Mutating a minibinder against a Hyphomonadaceae HEPN domain protein

The target was the MAE-28990/MAE-18760-like HEPN domain-containing protein from Hyphomonadaceae.

Target sequence: MPWVSRPPSPETQVEIDNFNTFRGGFLSSFAQIEFTIGRLLARLNDTPPFKGALESVKFRFESRVDAFENFFSTRAELVDLKEEAEYLCSKIRTTYDLRNFLAHGIVRFDVDTGIFTIRRILPAASDPWREIQIEILSEAVNSHLSEMSLFCQRFMYFAREINDEYQLQF

Starting minibinder: MPEPMPSDELREVLRKLERGELTEEEAREAAKKYGGEFKDRGDEIYLIVFYDADGSRIKLIARLRRR

Predicted starting complex, target first:
Amino acid sequence: MPWVSRPPSPETQVEIDNFNTFRGGFLSSFAQIEFTIGRLLARLNDTPPFKGALESVKFRFESRVDAFENFFSTRAELVDLKEEAEYLCSKIRTTYDLRNFLAHGIVRFDVDTGIFTIRRILPAASDPWREIQIEILSEAVNSHLSEMSLFCQRFMYFAREINDEYQLQF
Amino acid sequence: MPEPMPSDELREVLRKLERGELTEEEAREAAKKYGGEFKDRGDEIYLIVFYDADGSRIKLIARLRRR
């Protein structure tokens, strides 16, 4: 829940509730994509003609996205899907930064400006860098959620077609 | 409207911020290139840039302490 300096009005509470719904929905959609990429990689790697193509499971999400996209750029069986895979993976990479703010950040709401700030505290080792933050206008919150939901649906449709084509038992 | 920072450059900037590798000059150049702001408060500097996420512009603010 975003921190506020005093009890919010009913109108302000609506904006806070909308942000919480956005945060939860966005993270849920991104988690669906993360899980599906991992499962697709595993299933493709176990299914002819792709069996054994992936040497190891990648621990880093970005590496899993790279491995996933590489199937579509290097496998003749999947080349017709290359353009869509490139679009989806590019979009996943661009949304990953917002995901990290929402997953790891502390949220504050300024009732006077209508701005949510999401602040991440960075390692304080020997380096002077302490904090980074983003600002999201309360009026843009629903748009961000809607776009992420639509993207997740497009990705899941793509995953389903691959599953059906190759009987991956998704 | 300033040009938003491209996603690959944003990821590099964020990576450098997380590792403490972003220099003042790199921050100043990023602000200048993308119409953002570079604010100097003596013992702290601020990098302010914009990037697009799903048709909505997001402001990124990085607070950096001088060595």

All structures and binding outcomes here were computed predictions, not laboratory measurements.

The first candidate, Y51R, changed a tyrosine on the binder's second strand that grazed target Ile134. Its predicted binding was worse than that of its parent, the starting design. It could not be placed confidently on the target, perhaps because a charge suited this hydrophobic neighborhood poorly.

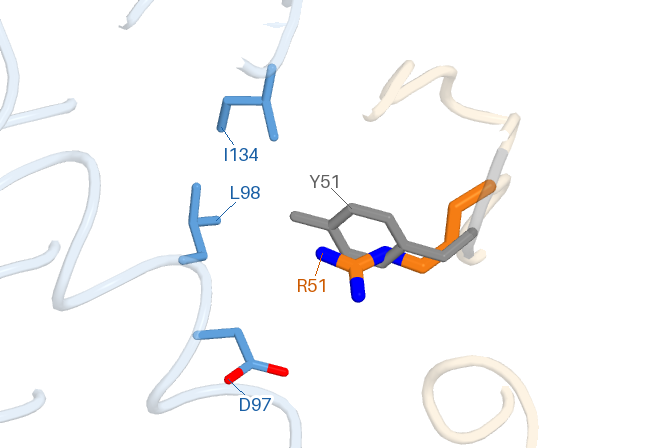
Y51R, with the old side chain gray, the new one orange, and target Asp97, Leu98 and Ile134 blue. Dashes in these pictures mark polar contacts in a single prediction; the text counts only contacts that most of the models share.

L10H/A53N/I58T made three nonpolar residues polar. Binder Leu10 had brushed target Asp97, Ala53 had brushed target His144, and Ile58 had rested on target Ile134 and His144. The set was expected to weaken the complex. No reliable binding arrangement emerged, and no single mutation could be blamed.

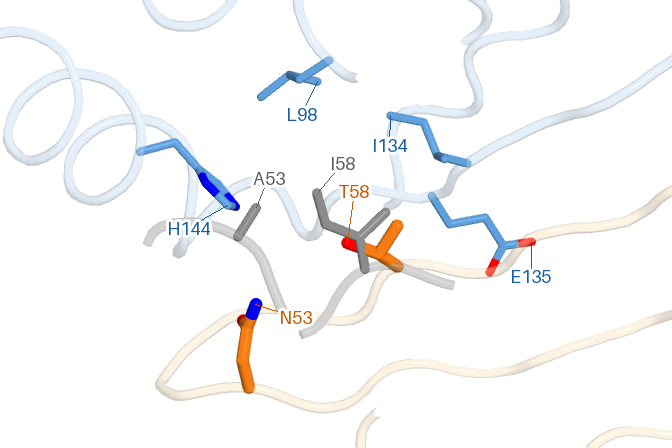
I58T and A53N near target Leu98, Ile134 and His144.

D54L replaced a loop aspartate that formed a salt bridge with target Lys91 and lay against target Glu147. It was likely an improvement and became the parent. Leu54 contacted target Phe26, Leu98, Glu147 and Met148. Burying hydrophobic surface and removing an acid beside Glu147 probably outweighed the lost salt bridge.

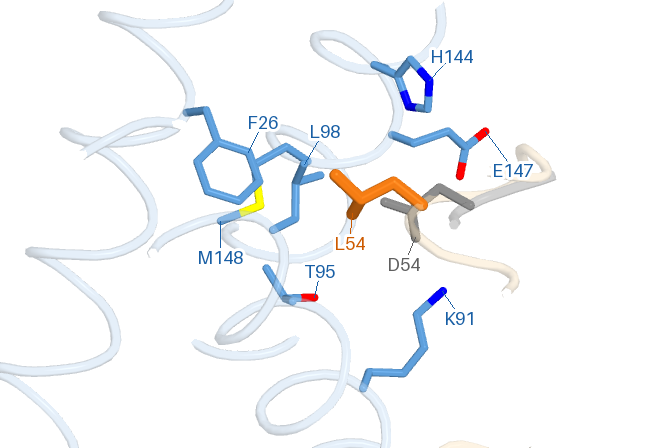
D54L among target Phe26, Lys91, Leu98, Glu147 and Met148.

L14Y/R65K altered a first-helix leucine touching target Asp97 and a third-strand arginine touching target Trp129. Against the parent, the prediction came out worse. Tyr14 additionally reached target Phe101 and Ile132, but Lys65 held no lasting contact and binder Ile58 left target Leu98. The losses may have outweighed the gains.

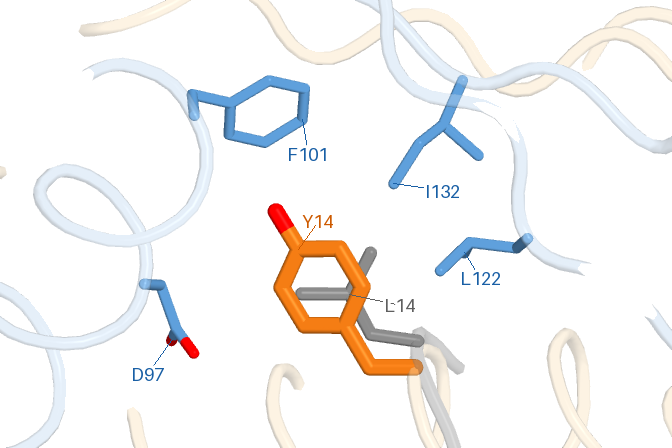
L14Y beside target Asp97, Phe101 and Ile132.

R15K/S56N changed a first-helix arginine with no stable target partner and a third-strand serine that skimmed target His144. Its modelled binding was judged better, and both mutations were kept. Lys15 remained unengaged, while Asn56 lay against His144 and hydrogen-bonded to target Ser143. The amide's longer reach plausibly helped, though neither mutation was tried alone.

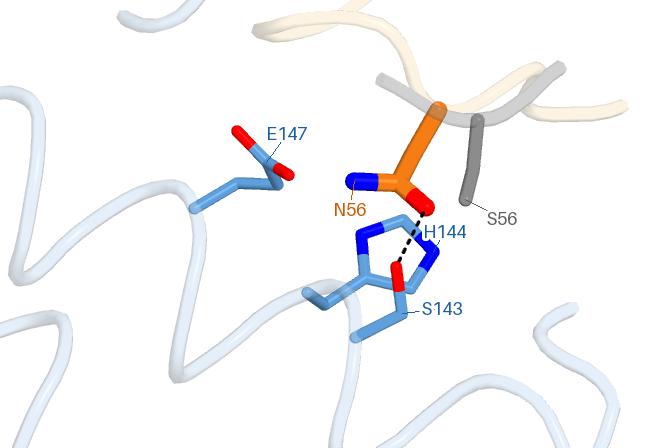
S56N with target Ser143, His144 and Glu147.

A53H enlarged a second-strand alanine that lightly touched target Thr94 and Leu98. It was expected to weaken binding. His53 settled against target Phe26, Thr95 and Leu98, and binder Arg11 gained a salt bridge to target Asp97, so the contacts did not explain the result.

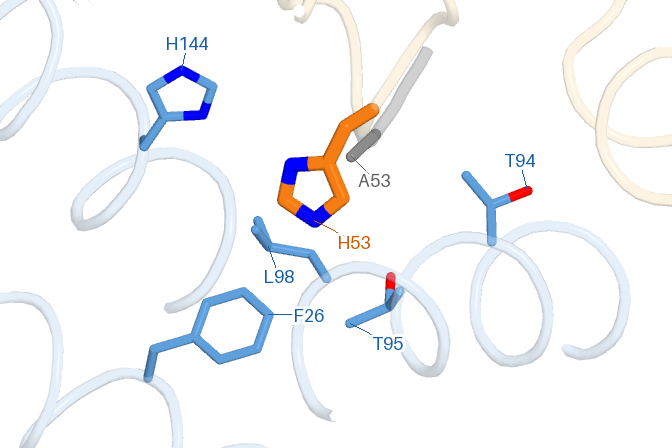
A53H near target Phe26, Thr95 and Leu98.

I61T changed a third-strand isoleucine whose backbone paired with target Gln133 and whose side chain lay across Gln133 and Glu135. It was likely a major setback. Thr61 lost that packing, and its backbone bonded to target Glu131 instead. Isoleucine's shape may have helped keep the paired strands aligned.

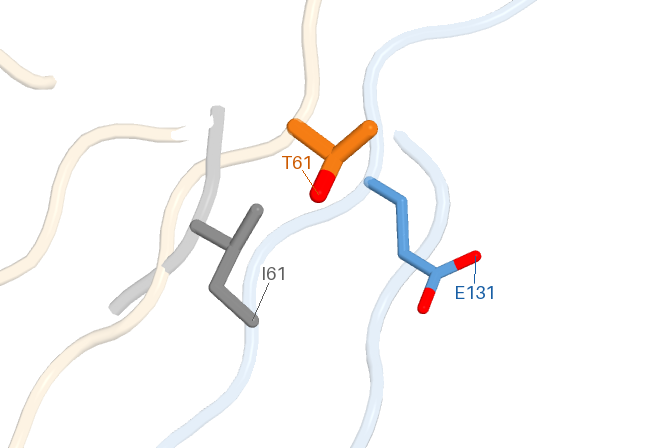
I61T with target Glu131, the parent overlaid on the new pose.

S7E/I61F changed the same isoleucine along with a first-helix serine that grazed target Arg93 and Thr94. The prediction was worse than the parent's. The binder shifted, with Phe61 touching target Gln133 but pairing with Glu131. Glu7 pressed against Arg93 and Thr94, close to the negative charge of target Asp97. Either repulsion or altered strand pairing could have hurt.

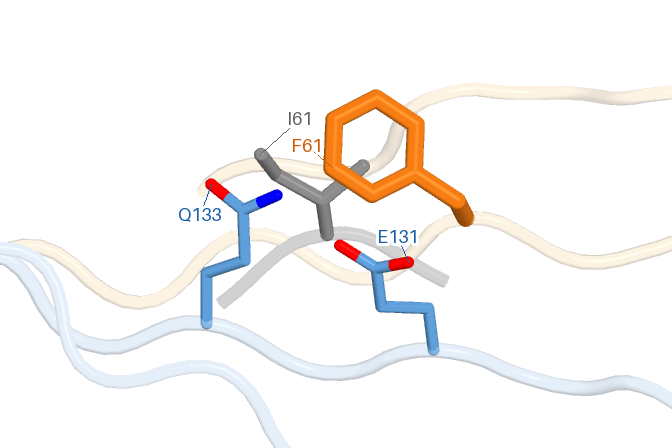
I61F with target Glu131 and Gln133, the parent overlaid on the new pose.

L54D/R65Y restored the loop aspartate and replaced an arginine that brushed target Trp129. In this parent, Leu54 sat against target Lys91, Glu147, Met148 and Phe151. Predicted binding was judged far worse. No dependable placement was found, consistent with the earlier preference for leucine, although Tyr65 may have contributed.

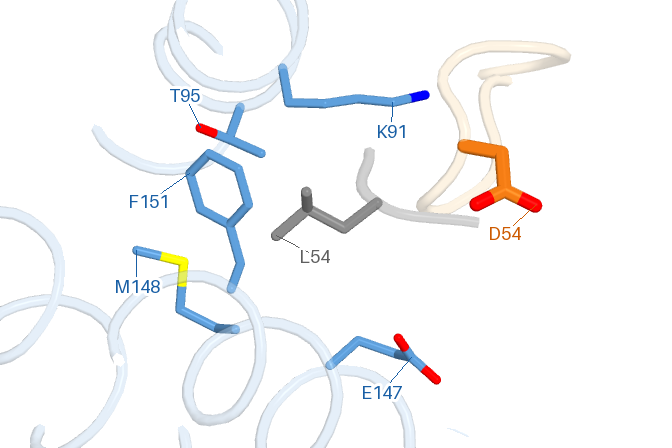
L54D laid onto the parent's pose, near target Lys91, Glu147, Met148 and Phe151.

In E18Q/N56T/L60F, Glu18 had touched target Leu122, Asn56 had engaged target Ser143 and His144, and Leu60 had rested on target Phe101 and Ile134. The combination was expected to weaken the complex. Phe60 added target Ile132, but Gln18 made only glancing contacts and Thr56 hydrogen-bonded to His144 instead of Ser143. Those changes may have offset the aromatic packing.

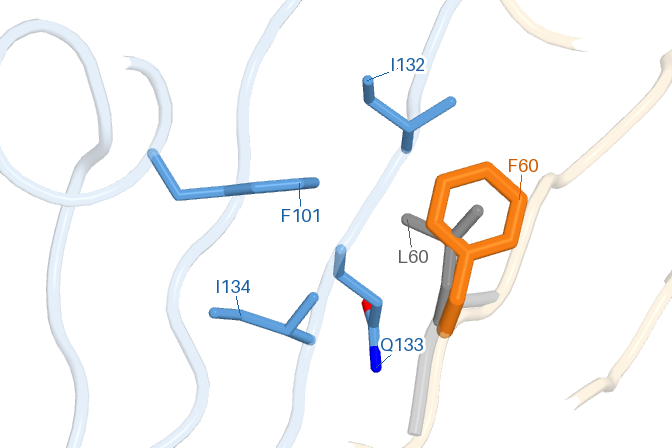
L60F against target Phe101, Ile132 and Ile134.

F38A/I61T changed a first-strand phenylalanine with no persistent target contact and the isoleucine lying over target Gln133 and Glu135. It was likely a large step backward. Ala38 stayed unengaged and Thr61 again paired with target Glu131. Given its earlier result, I61T alone could have accounted for the drop.

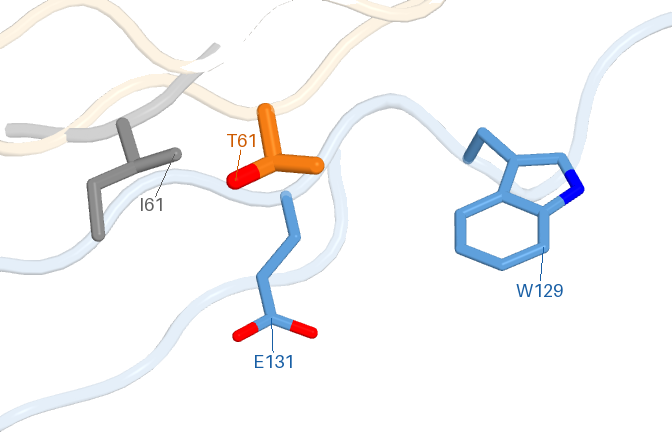
I61T with target Trp129 and Glu131, the parent overlaid on the new pose.

N56E/I61Y replaced that isoleucine again, plus the asparagine bonded to target Ser143. Relative to the parent, computed binding was far worse. Glu56 retained the Ser143 bond, and Tyr61 stayed paired with target Gln133 but no longer touched Glu135. Strand pairing alone was apparently insufficient, with the lost packing and the added charge both possible causes.

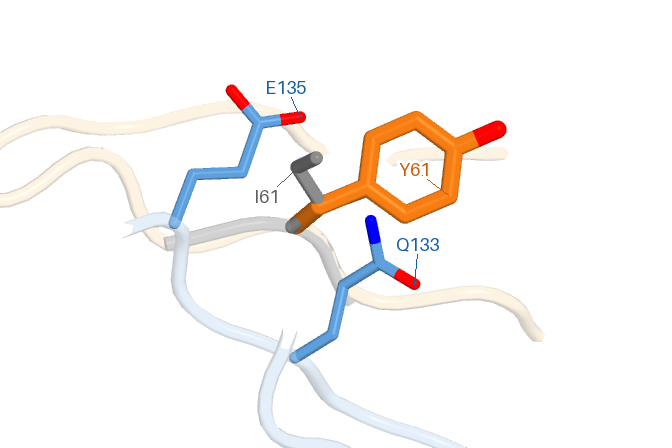
I61Y beside target Gln133 and Glu135.

L54P/L60Y exchanged the loop leucine contacting target Lys91, Glu147, Met148 and Phe151 and the strand leucine contacting target Phe101 and Ile134. Its modelled binding was judged much worse. The binder moved, and although Tyr60 added target Ile132, Pro54 kept no stable contact. Proline may have distorted the loop, or the tyrosine hydroxyl may have been costly to bury.

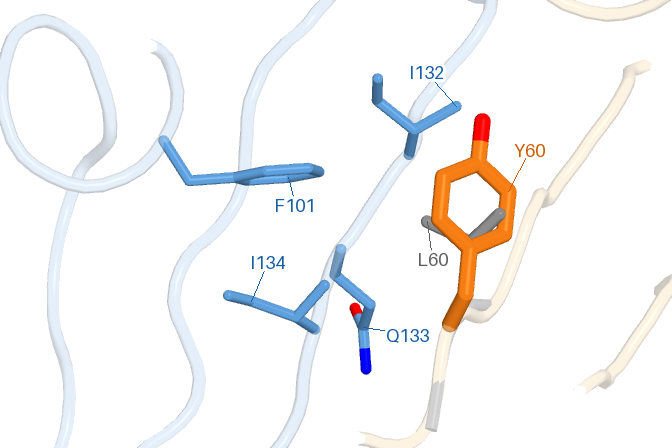
L60Y among target Phe101, Ile132 and Ile134.

L17I/K59N changed a first-helix leucine that skimmed target Leu122, Arg130 and Ile132, and a third-strand lysine joined to target Glu135 by backbone pairing and a salt bridge. It was expected to weaken the complex greatly. Ile17 leaned on Leu122 and Arg130. Asn59 still hydrogen-bonded to Glu135, but its backbone paired with target Gln133. Losing the charge pair may have let the strand slip.

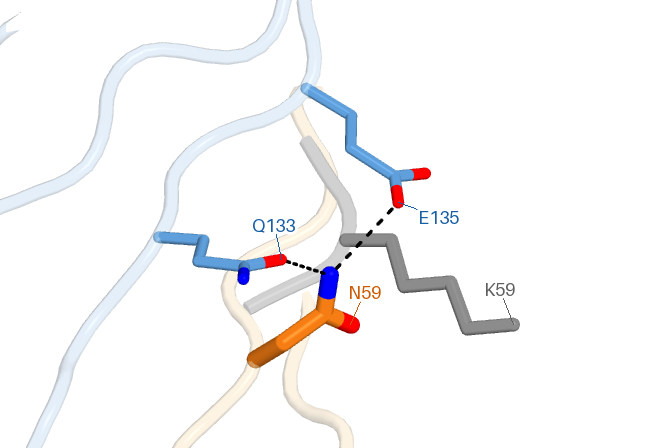
K59N with target Gln133 and Glu135, the parent overlaid on the new pose.

Y51A removed a ring that lightly touched target Thr94, Asp97, Leu98, Phe101 and Ile134. It was likely a setback. Ala51 had no lasting target contact, though binder Leu14 now reached Phe101. Together with Y51R, this suggested that the tyrosine usefully filled space despite its faint contacts.

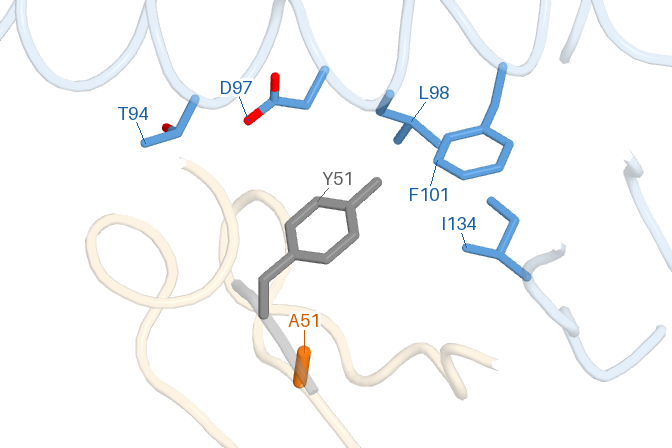
Y51A near target Thr94, Asp97, Leu98, Phe101 and Ile134.

R11H replaced a first-helix arginine that formed a salt bridge with target Glu62 but sat near positively charged target Arg93. The prediction came out better, making this the new parent. His11 hydrogen-bonded to target Glu62, Asp97 and the Arg93 backbone, and nestled against Arg93 and Asp97. A compact, mostly neutral ring probably eased repulsion while preserving polar bonding.

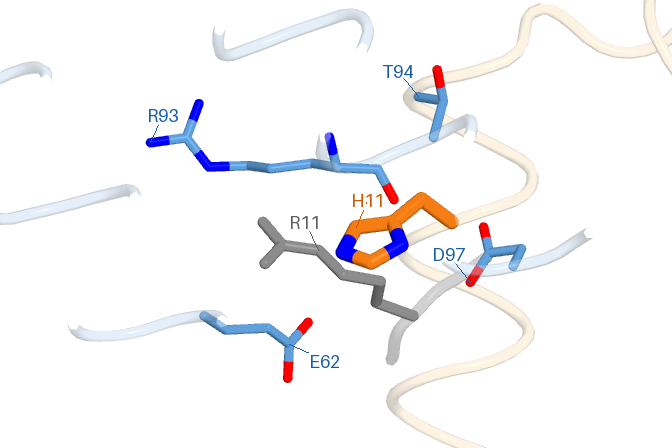
R11H among target Glu62, Arg93 and Asp97.

Next, F38A alone trimmed the first-strand phenylalanine, which still had no regular target partner. Its predicted binding was judged worse. Ala38 had no partner either, so interface contacts offered no explanation. The ring may have supported the binder's own fold.

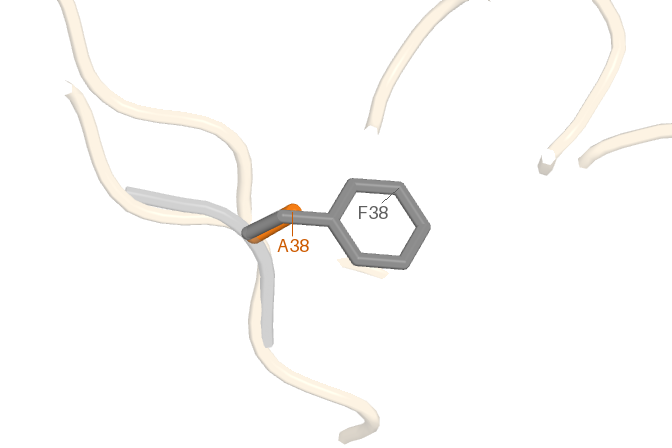
F38A, with no target residue close enough to draw.

A62Y enlarged a third-strand alanine resting on target Arg130. It was expected to weaken the complex substantially. Tyr62 still touched Arg130, while binder Asn56 lost contact with target Ile136. Such small changes hardly explained the drop, though the ring may have crowded the site.

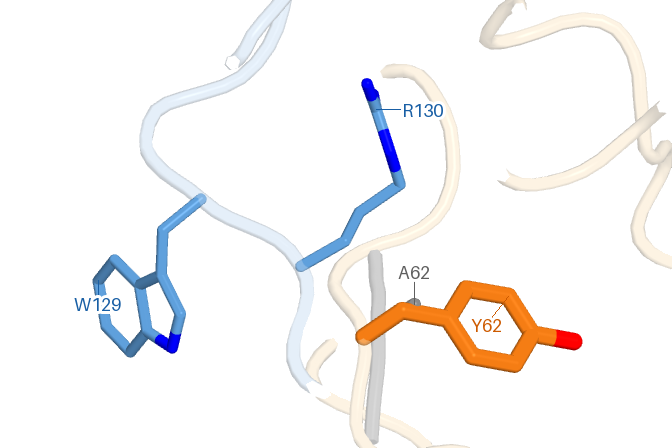
A62Y beside target Trp129 and Arg130.

D52V/A53H/L60F spanned the second and third strands. In the parent, Asp52 grazed target Ile134, Ala53 had no stable contact, and Leu60 lay against target Ile132. The combination was likely an improvement and was kept. The binder shifted, with Val52 making no lasting contact and Phe60 meeting target Phe101 and Ile132. His53 lay against target Thr94, Thr95 and Leu98 and hydrogen-bonded to Thr95. Binder Lys15 also gained a salt bridge to target Glu62, and binder Leu54 regained target Glu147 and Phe151. Since A53H and L60F had each appeared in losing candidates, any benefit from them probably depended on the surrounding mutations.

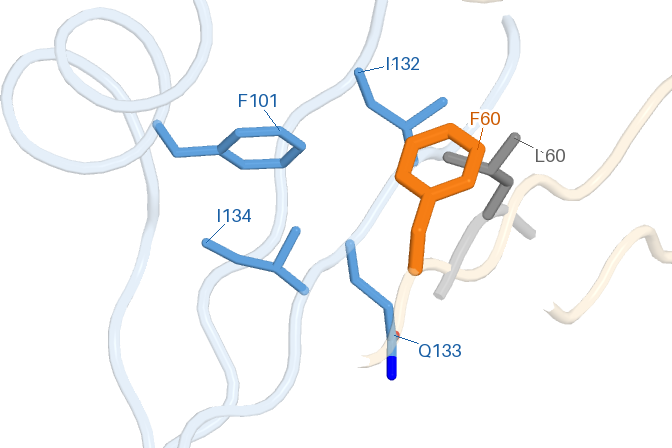
L60F with target Phe101, Ile132 and Ile134, the parent overlaid on the new pose.

That candidate was the best overall. It carried R11H/R15K/D52V/A53H/D54L/S56N/L60F and was predicted to bind far better than the start, with a confidently modelled interface.

Final sequence: MPEPMPSDELHEVLKKLERGELTEEEAREAAKKYGGEFKDRGDEIYLIVFYVHLGNRIKFIARLRRR

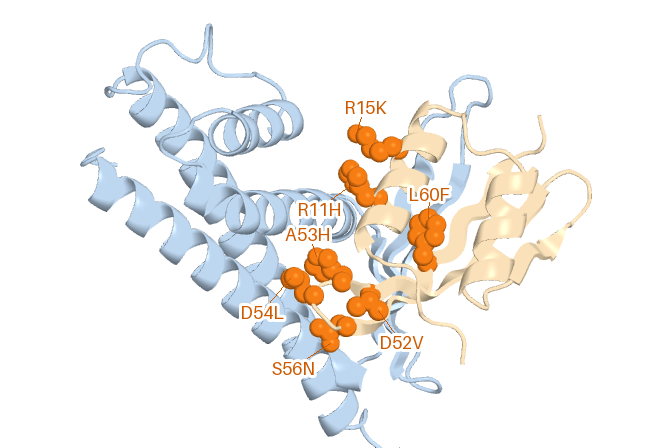
The final complex, with the target pale blue, the binder pale orange and the mutated side chains as orange spheres.

For this target, the predictions favored a binder strand paired along target Glu131, Gln133 and Glu135. On that strand, Lys59 and Arg63 offered positive charges to the target's glutamates, while Ile58 and Phe60 covered hydrophobic surface at target Ile134, Phe101 and Ile132. Position 61 fared best as isoleucine, position 62 as a small alanine, and position 56 as an asparagine able to bond to target Ser143.

Against the target's helices, the predictions favored a hydrophobic leucine at binder position 54 and a compact, hydrogen-bonding histidine at 11, each supported by a single mutation. His53 was favored only alongside other changes. The predictions argued against removing the rings of binder Tyr51 or Phe38, adding bulk at 62, or replacing Ile61. Less directly, they argued against giving up Lys59 or placing like charges beside target Arg93, Asp97 or Glu147.